Designing a minibinder against a bacterial DZIP3-like HEPN domain-containing protein

The target was a bacterial DZIP3-like HEPN domain-containing protein.

Target sequence: MTNKTLLDRLSRLGMPLLNTQEGFDVNQTLVDVMKSRDPRLWEGFPVVLLNAAKDSNFNYDRVSGNLASSEKKKLHSLLLLSLALYGHYHLSAPWMKRFKTGFSDDEKTVLKRLRNSLVHNAPVEVDHDRFDAERFKKTFELYFEKEAESTRQKKDKYEELSLEYSLSQVFSPKQKELLKKKFEGMPLTKTEREYYSRTVKKKVVALANAELHRMAQQLAQR

Starting binder sequence: SSNMTEKEKKRMGLKWALEQIMALNVQMEKLMDKIENGEPIDYDKLESLFAQDDIYTQQIKELLS

Co-folded model of the target and the binder:
């Protein structure tokens, strides 16, 4: 009974089929995963964490604060392994960087060792906890592919060509309008200048070296 | 087995970063519309969205280079 309710909450953090009920506490869900001591749930922890961190109420210190000392150590091990796994698949987010910035030299060393272990499918050990690198990677890839497949099924055929379409969506409608105004020499308001400077200008600068690659992809489509 | 090539992993990361930017764009546009309508907004939220957008934009740059 309790495990079924937990599985429903975990499904919402990594599965497409959920009740349409009111929200749930992502922090308590992470606490319950840690207290379950179920190896299958721990193998899914990187996916659960990735999705829980999207919730505005997510608070790692609250999760840690509701755990006993040994459970905190396990949580910390899974956090390090999750961050190594995200880096392995080139996933980056502001909250991930905030954790890494706060890491000690020892934690940075462990993270680097975990990254190497993932590359070589070597045994993963953190503070006496042993993890199977191949199982963690397989579990993460499976959930990630399943989420991508669900999203793809809801899109029309135009988005099936998707990388080039997604790059065209890097600019919002308002951002495209501001780029046009700038190109045409039209004045921008103070608010428009700030929005342009904080978003459009940075995107244009960042994508300059990628422009030849994008143009080649566009020509190949024609 | 989990034998994704480096190219496939980079494509996975790129797609994920683009999806985050698309979600951020929706939120930023809503706040910009409120500003244009003279409505009060949460400027701390807007600053957070700008910072996140910049991080994902730099991630896209790195993955495309």
């Amino acid at each position: 009974m309790t495990n079924k309710t937990l599985l429903d909450r975990l499904s919402r953090l990594g599965m497409p089929l959920l009740n349409t009920q009111e929200g749930f506490d992502v922090n308590q869900t992470l606490v319950d995963v840690m207290k379950s001591r179920d190896p299958r749930l721990w193998e899914g922890f990187p996916v659960v964490l990735l999705n829980a961190a999207k919730d505005s109420n997510f608070n790692y210190d609250r999760v840690s604060g509701n755990l006993a000392s040994s459970e905190k150590k396990k949580l910390h091990s899974l956090l390090l392994l999750s961050l190594a796994l995200y880096g392995h698949y080139h996933l980056s987010a502001p909250w991930m960087k905030r954790f890494k910035t706060g890491f000690s030299d020892d934690e940075k060393t462990v993270l680097k060792r975990l990254r190497n272990s993932l590359v070589h499918n070597a045994p993963v050990e953190v503070d006496h906890d042993r993890f199977d690198a191949e199982r963690f990677k397989k579990t993460f890839e499976l959930y990630f592919e399943k989420e991508a497949e669900s999203t793809r099924q809801k899109k029309d055929k135009y988005e099936e060509l998707s990388l080039e379409y997604s790059l065209s969506q890097v600019f919002s409608p308002k951002q495209k309008e501001l780029l046009k105004k700038k190109f045409e020499g039209m004045p921008l308001t103070k608010t428009e200048r700030e929005y342009y400077s904080r978003t459009v200008k940075k995107k244009v600068v960042a994508l300059a070296n990628a422009e030849l690659h994008r143009m080649a992809q566009q020509l190949a489509q024609r | 087995s989990s034998n994704m090539t480096e190219k496939e992993k980079k494509r996975m990361g790129l797609k994920w970063a683009l999806e985050q930017i698309m979600a951020l764009n929706v939120q930023m546009e809503k706040l910009m519309d409120k500003i244009e309508n003279g409505e009060p907004i949460d400027y701390d939220k807007l600053e957070s969205l700008f910072a996140q957008d910049d991080i994902y934009t730099q991630q896209i740059k790195e993955l495309l280079s």

All structures and binding effects described here were predicted by computation rather than measured.

1. The first design carried L18V in helix 1 of the binder, where leucine had rested against the target's S166 and L167. Computed binding went up, and the mutation was kept. Valine preserved those contacts and added the target's V170, although the binder's N25 lost a hydrogen bond to the target's Q169 backbone. The shorter, branched side chain probably fitted this patch more closely.

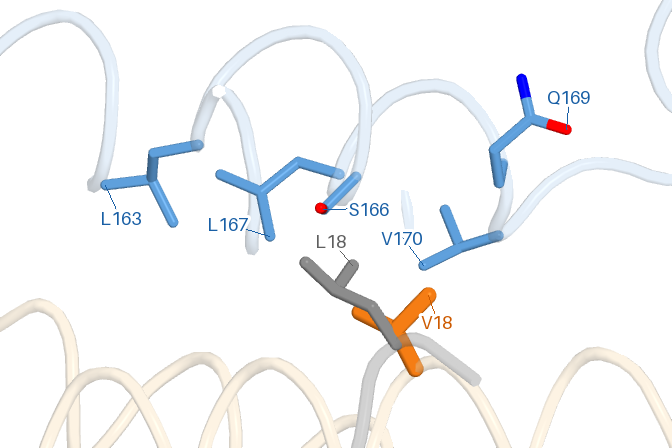
L18V, with the old side chain in gray, the new one in orange, and target residues including S166, L167 and V170 in blue. These views use one predicted model apiece and draw its polar contacts as dashes; some don't hold up in repeat predictions, and the text doesn't count them.

2. In helix 2, T57D replaced a threonine that lay against the target's K202 and K203. The design was inferior by the score to the best design so far. No reliable binding pose emerged, so contacts could not explain the result. One possibility is that this position needed a small, uncharged side chain despite the neighboring lysines.

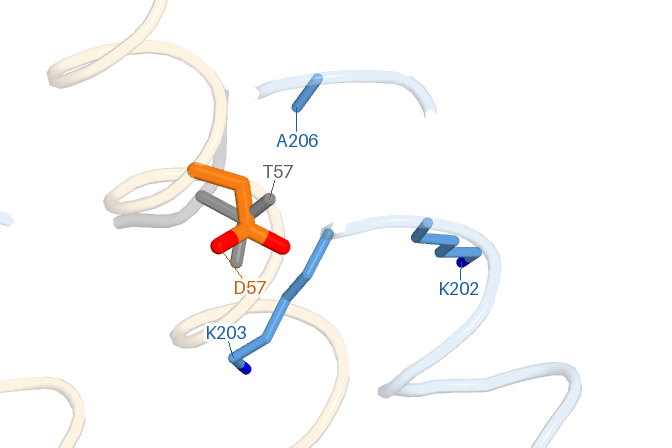
T57D beside the target's K202, K203 and A206.

3. D53N changed a helix 2 aspartate that formed a salt bridge with the target's K203. The modelled interface deteriorated. Asparagine only grazed the target's R198, T199 and K203. Because the two side chains are similar in size, the missing negative charge was the likely cause.

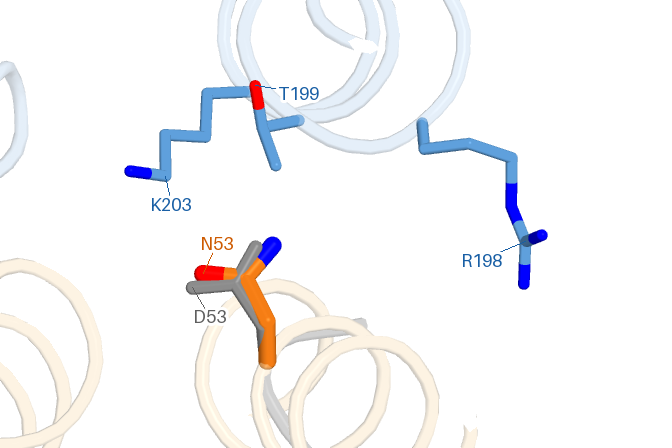
D53N with the target's R198, T199 and K203.

4. K15Y put tyrosine in place of a helix 1 lysine that had only brushed the target's S166. This design was superior by the score and became the best so far. Tyrosine settled against the target's L163 and S166, its broad ring presumably covering surface that the flexible lysine had left open.

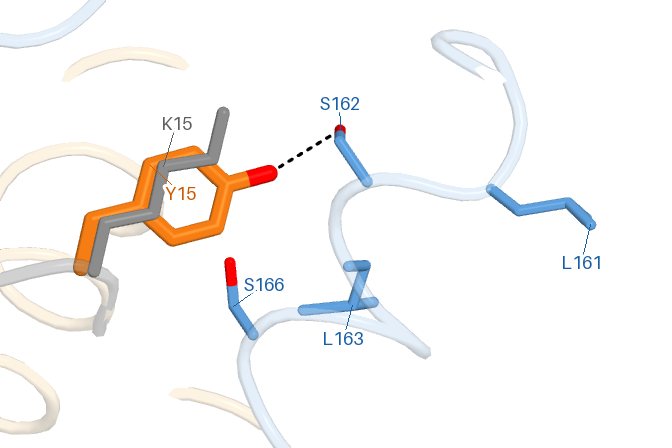
K15Y near the target's L161, S162, L163 and S166.

5. The next mutation was D54Y, at a helix 2 aspartate that both packed against the target's K202 and paired with its charge. Computed binding went down. Tyrosine still leaned on that lysine but could not form the salt bridge, which suggested that packing alone was a poor substitute.

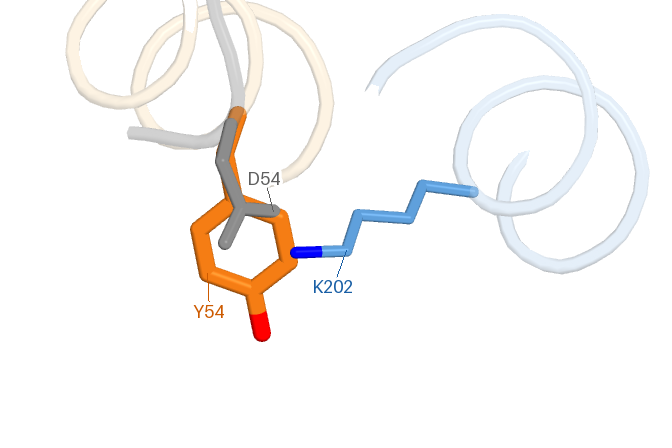
D54Y next to the target's K202.

6. M22N exchanged a helix 1 methionine that lay against the target's Q169. By the score, the result was inferior. Asparagine made only marginal contact with the glutamine, probably because it lacked methionine's reach and nonpolar surface.

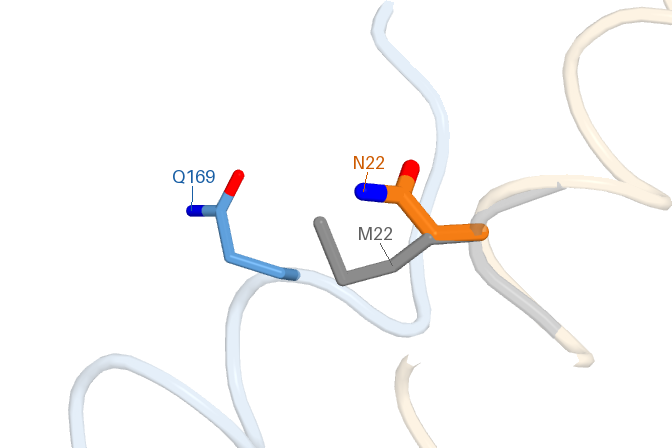
M22N and the target's Q169.

7. This design combined N25E and E36D in helix 1. The binder's N25 had touched the target's S172 and hydrogen bonded to its Q175, K203 and V170 backbone, while E36 had formed a salt bridge with the target's K174. The modelled interface deteriorated sharply. The pose shifted, and the binder's Y15 and V18 lost packing. E25 kept the bond to Q175 and paired with K203 but lost the backbone bond, perhaps because glutamate lacks asparagine's hydrogen bond donor. D36 retained its salt bridge but sat near the target's like-charged E192. Either mutation could have been responsible.

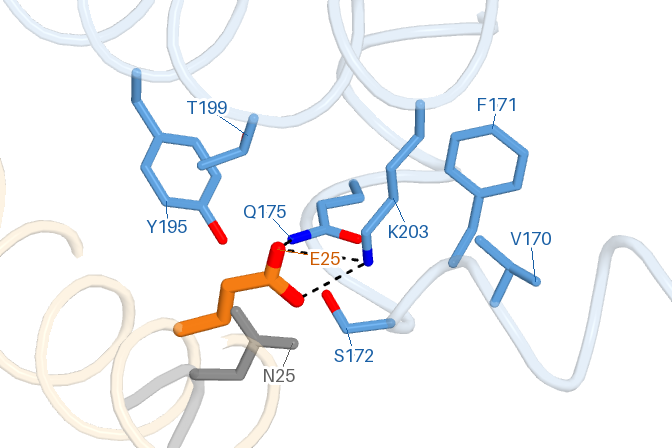
N25E among target residues including V170, S172, Q175 and K203.

8. Near the end of helix 2, L63A replaced a leucine in contact with the target's H90. Computed binding fell. Alanine made no lasting contact, and the binder's M4 and M12 lost their packing against the target's Y89 and F140, respectively. Leucine's bulk may have helped seat this whole end of the binder.

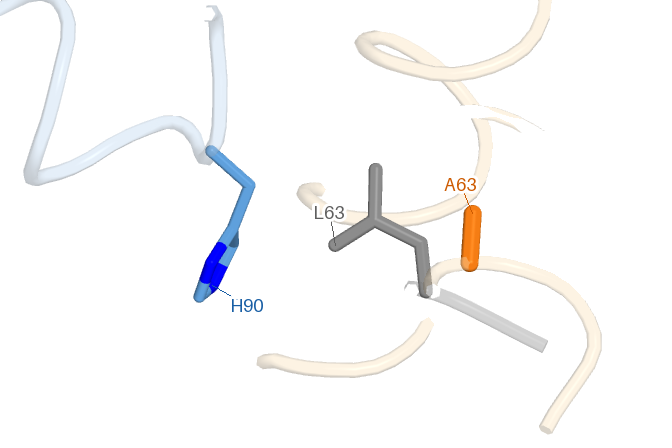
L63A beside the target's H90.

9. K61E reversed the charge of a helix 2 residue that rested on the target's A206. The modelled interface improved, and the mutation was carried forward. Glutamate stayed on A206 while also packing against the target's N209 and hydrogen bonding to it. That added polar contact plausibly accounted for the gain.

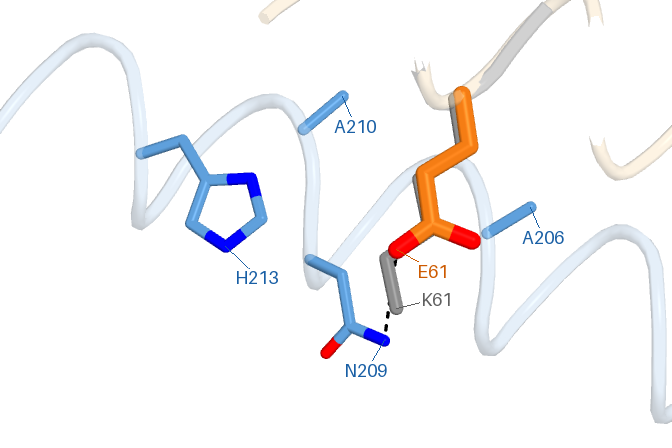
K61E with the target's A206, N209, A210 and H213.

10. D53P substituted proline for the aspartate paired with the target's K203. The design was far inferior by the score and could not be placed on the target with confidence. Proline removed the negative charge and, having no backbone amide hydrogen, probably disturbed helix 2 as well.

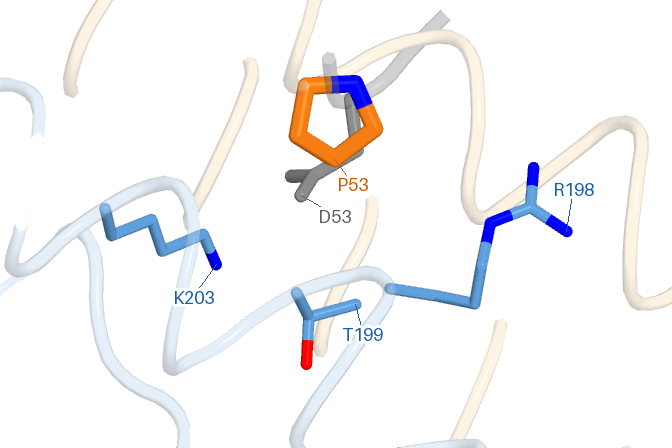
D53P, laid onto the earlier design's pose, near the target's R198, T199 and K203.

11. I21V and F50Y were made together. In helix 1, isoleucine had contacted the target's V170, and in helix 2, phenylalanine had lain against the target's Y195, R198 and T199. Computed binding rose, and both mutations were kept. Each new residue had the same partners as before, while the binder's Y15 lost contact with the target's L163. The contacts did not explain the gain, and neither mutation could be credited alone.

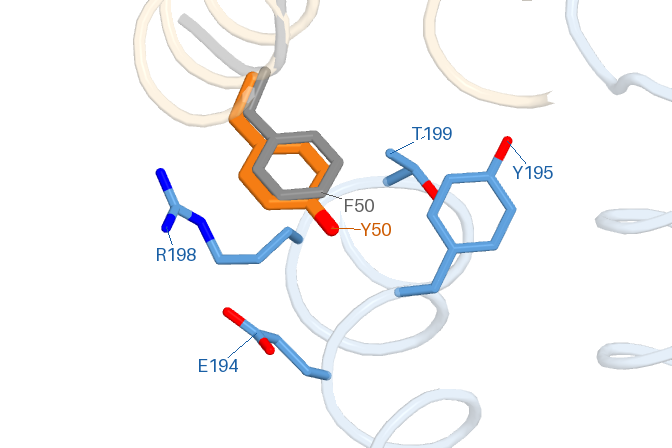
F50Y with the target's E194, Y195, R198 and T199.

12. E6T and E29L replaced two helix 1 glutamates. The first had hydrogen bonded to the target's H90. The second had packed against the target's S172 and K174 and hydrogen bonded to its S172, Y195 and K174 backbone. Computed binding dropped steeply, and no dependable pose was found. Leucine's side chain cannot make those hydrogen bonds, a likely cost, but its effect could not be separated from that of E6T.

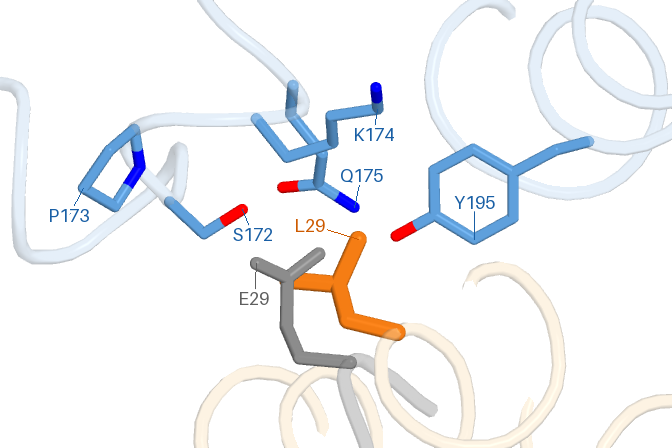
E29L near target residues including S172, K174 and Y195.

13. T57Y placed an aromatic ring where threonine rested against the target's K203. The modelled interface deteriorated greatly. Tyrosine reached the target's V170 and both packed against and hydrogen bonded to K203. However, the binder's D53 lost its salt bridge to that lysine, and its E29 lost packing against the target's S172 and the bond to the K174 backbone. The ring seemed to gain its contacts by displacing more valuable ones.

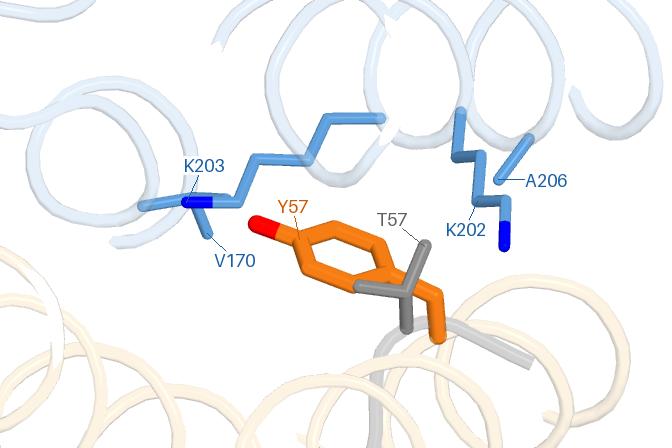
T57Y among the target's V170, K202, K203 and A206.

14. Q52R altered a helix 2 glutamine that sat against the target's P94. The design proved inferior by the score. Arginine kept that contact, and others appeared elsewhere, including a hydrogen bond from the binder's S65 to the target's H213. The contacts therefore gave no clear reason for the decline.

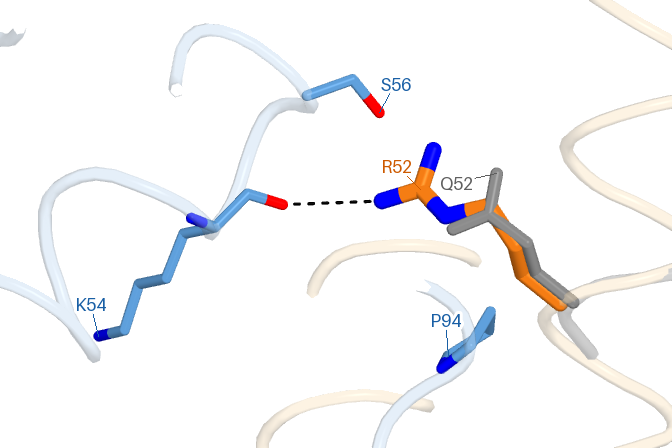
Q52R with the target's K54, S56 and P94.

15. R11M and V18A were paired in helix 1, where arginine had no stable partner and valine touched the target's V170. Computed binding went down. Methionine likewise found no partner, and alanine scarcely reached V170. The binder's E29 also lost some of its contacts, and its I35 came away from the target's T191. Reduced packing at position 18 was the more likely cause, though it was not tested alone.

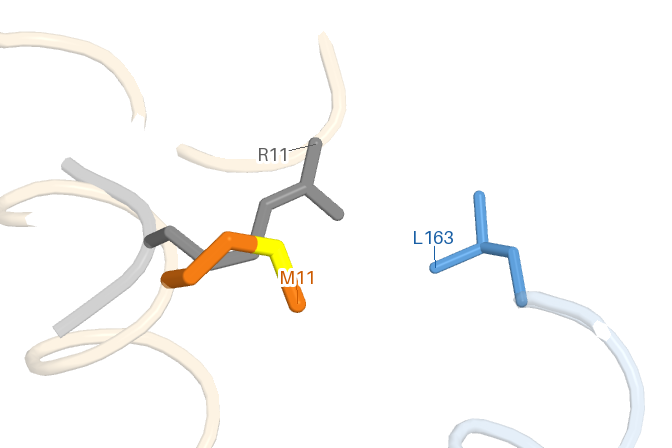
R11M and the target's L163.

16. S1M changed the binder's first residue, a loop serine with no persistent target contact. Computed binding was essentially unchanged, and the mutation was not kept. Methionine skimmed the target's K138 and E141, and the binder's S2 gained a hydrogen bond to the target's E134. Such contacts at a presumably mobile chain end appeared to add little.

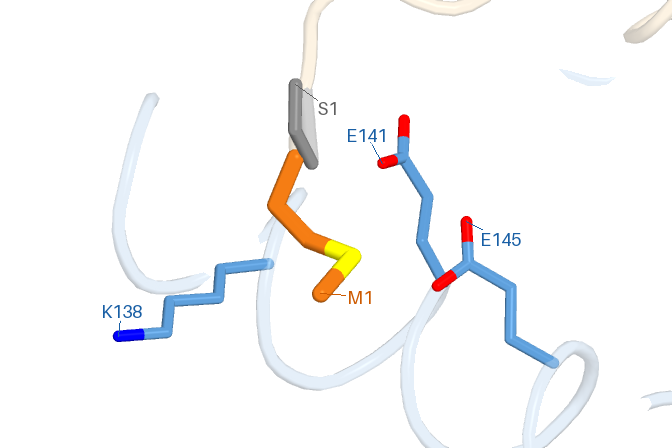
S1M near the target's K138, E141 and E145.

17. R11E and E29D changed the helix 1 arginine that lacked a partner and the glutamate bonded to the target's S172, Y195 and K174 backbone. The design was about level by the score, so the best design so far stayed in place. E11 made no steady contact, whereas D29 preserved the hydrogen bonds. A shorter acidic side chain thus seemed adequate at position 29, although the two mutations could have offset each other.

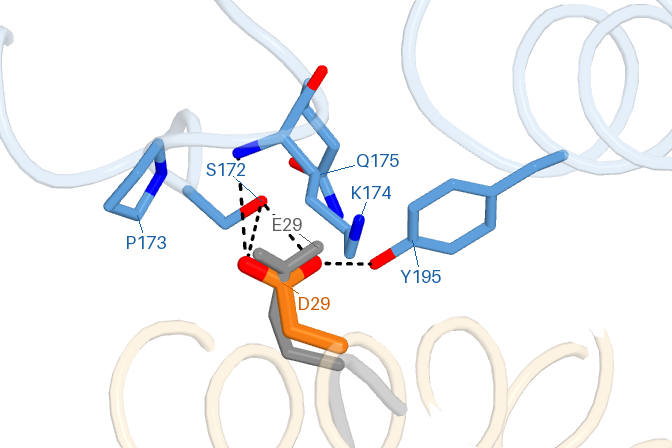
E29D beside target residues including S172, K174 and Y195.

The best design overall was design 11, which carried K15Y, L18V, I21V, F50Y and K61E. It was far superior to the starting binder by the score, and its interface was predicted with confidence.

Final binder sequence: SSNMTEKEKKRMGLYWAVEQVMALNVQMEKLMDKIENGEPIDYDKLESLYAQDDIYTQQIEELLS

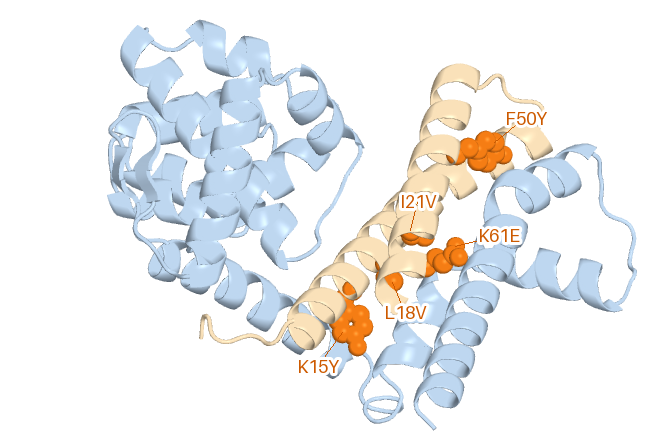
The final complex, with the target in pale blue, the binder in pale orange, and side chains that differ from the start as orange spheres.

Against this target, the predictions favored acidic binder residues facing the lysines: D53 for the target's K203 and D54 for its K202. They also favored glutamate at binder position 61, within hydrogen bonding reach of the target's N209. Around the target's S172, the preferred binder residues were asparagine at 25 and glutamate or aspartate at 29, though that evidence came from paired mutations.

For packing, the predictions favored tyrosine at binder position 15 against the target's S166, valine at 18 against its V170, methionine at 22 against its Q169 and leucine at 63 against its H90. The binder's V21 and Y50 were favored as a pair, and the small, neutral threonine at 57 was preferred to aspartate or tyrosine. The predictions argued against removing salt bridges, trimming packing residues until they lost contact, placing arginine at 52 or proline at 53, and adding bulk that disrupted neighboring polar contacts.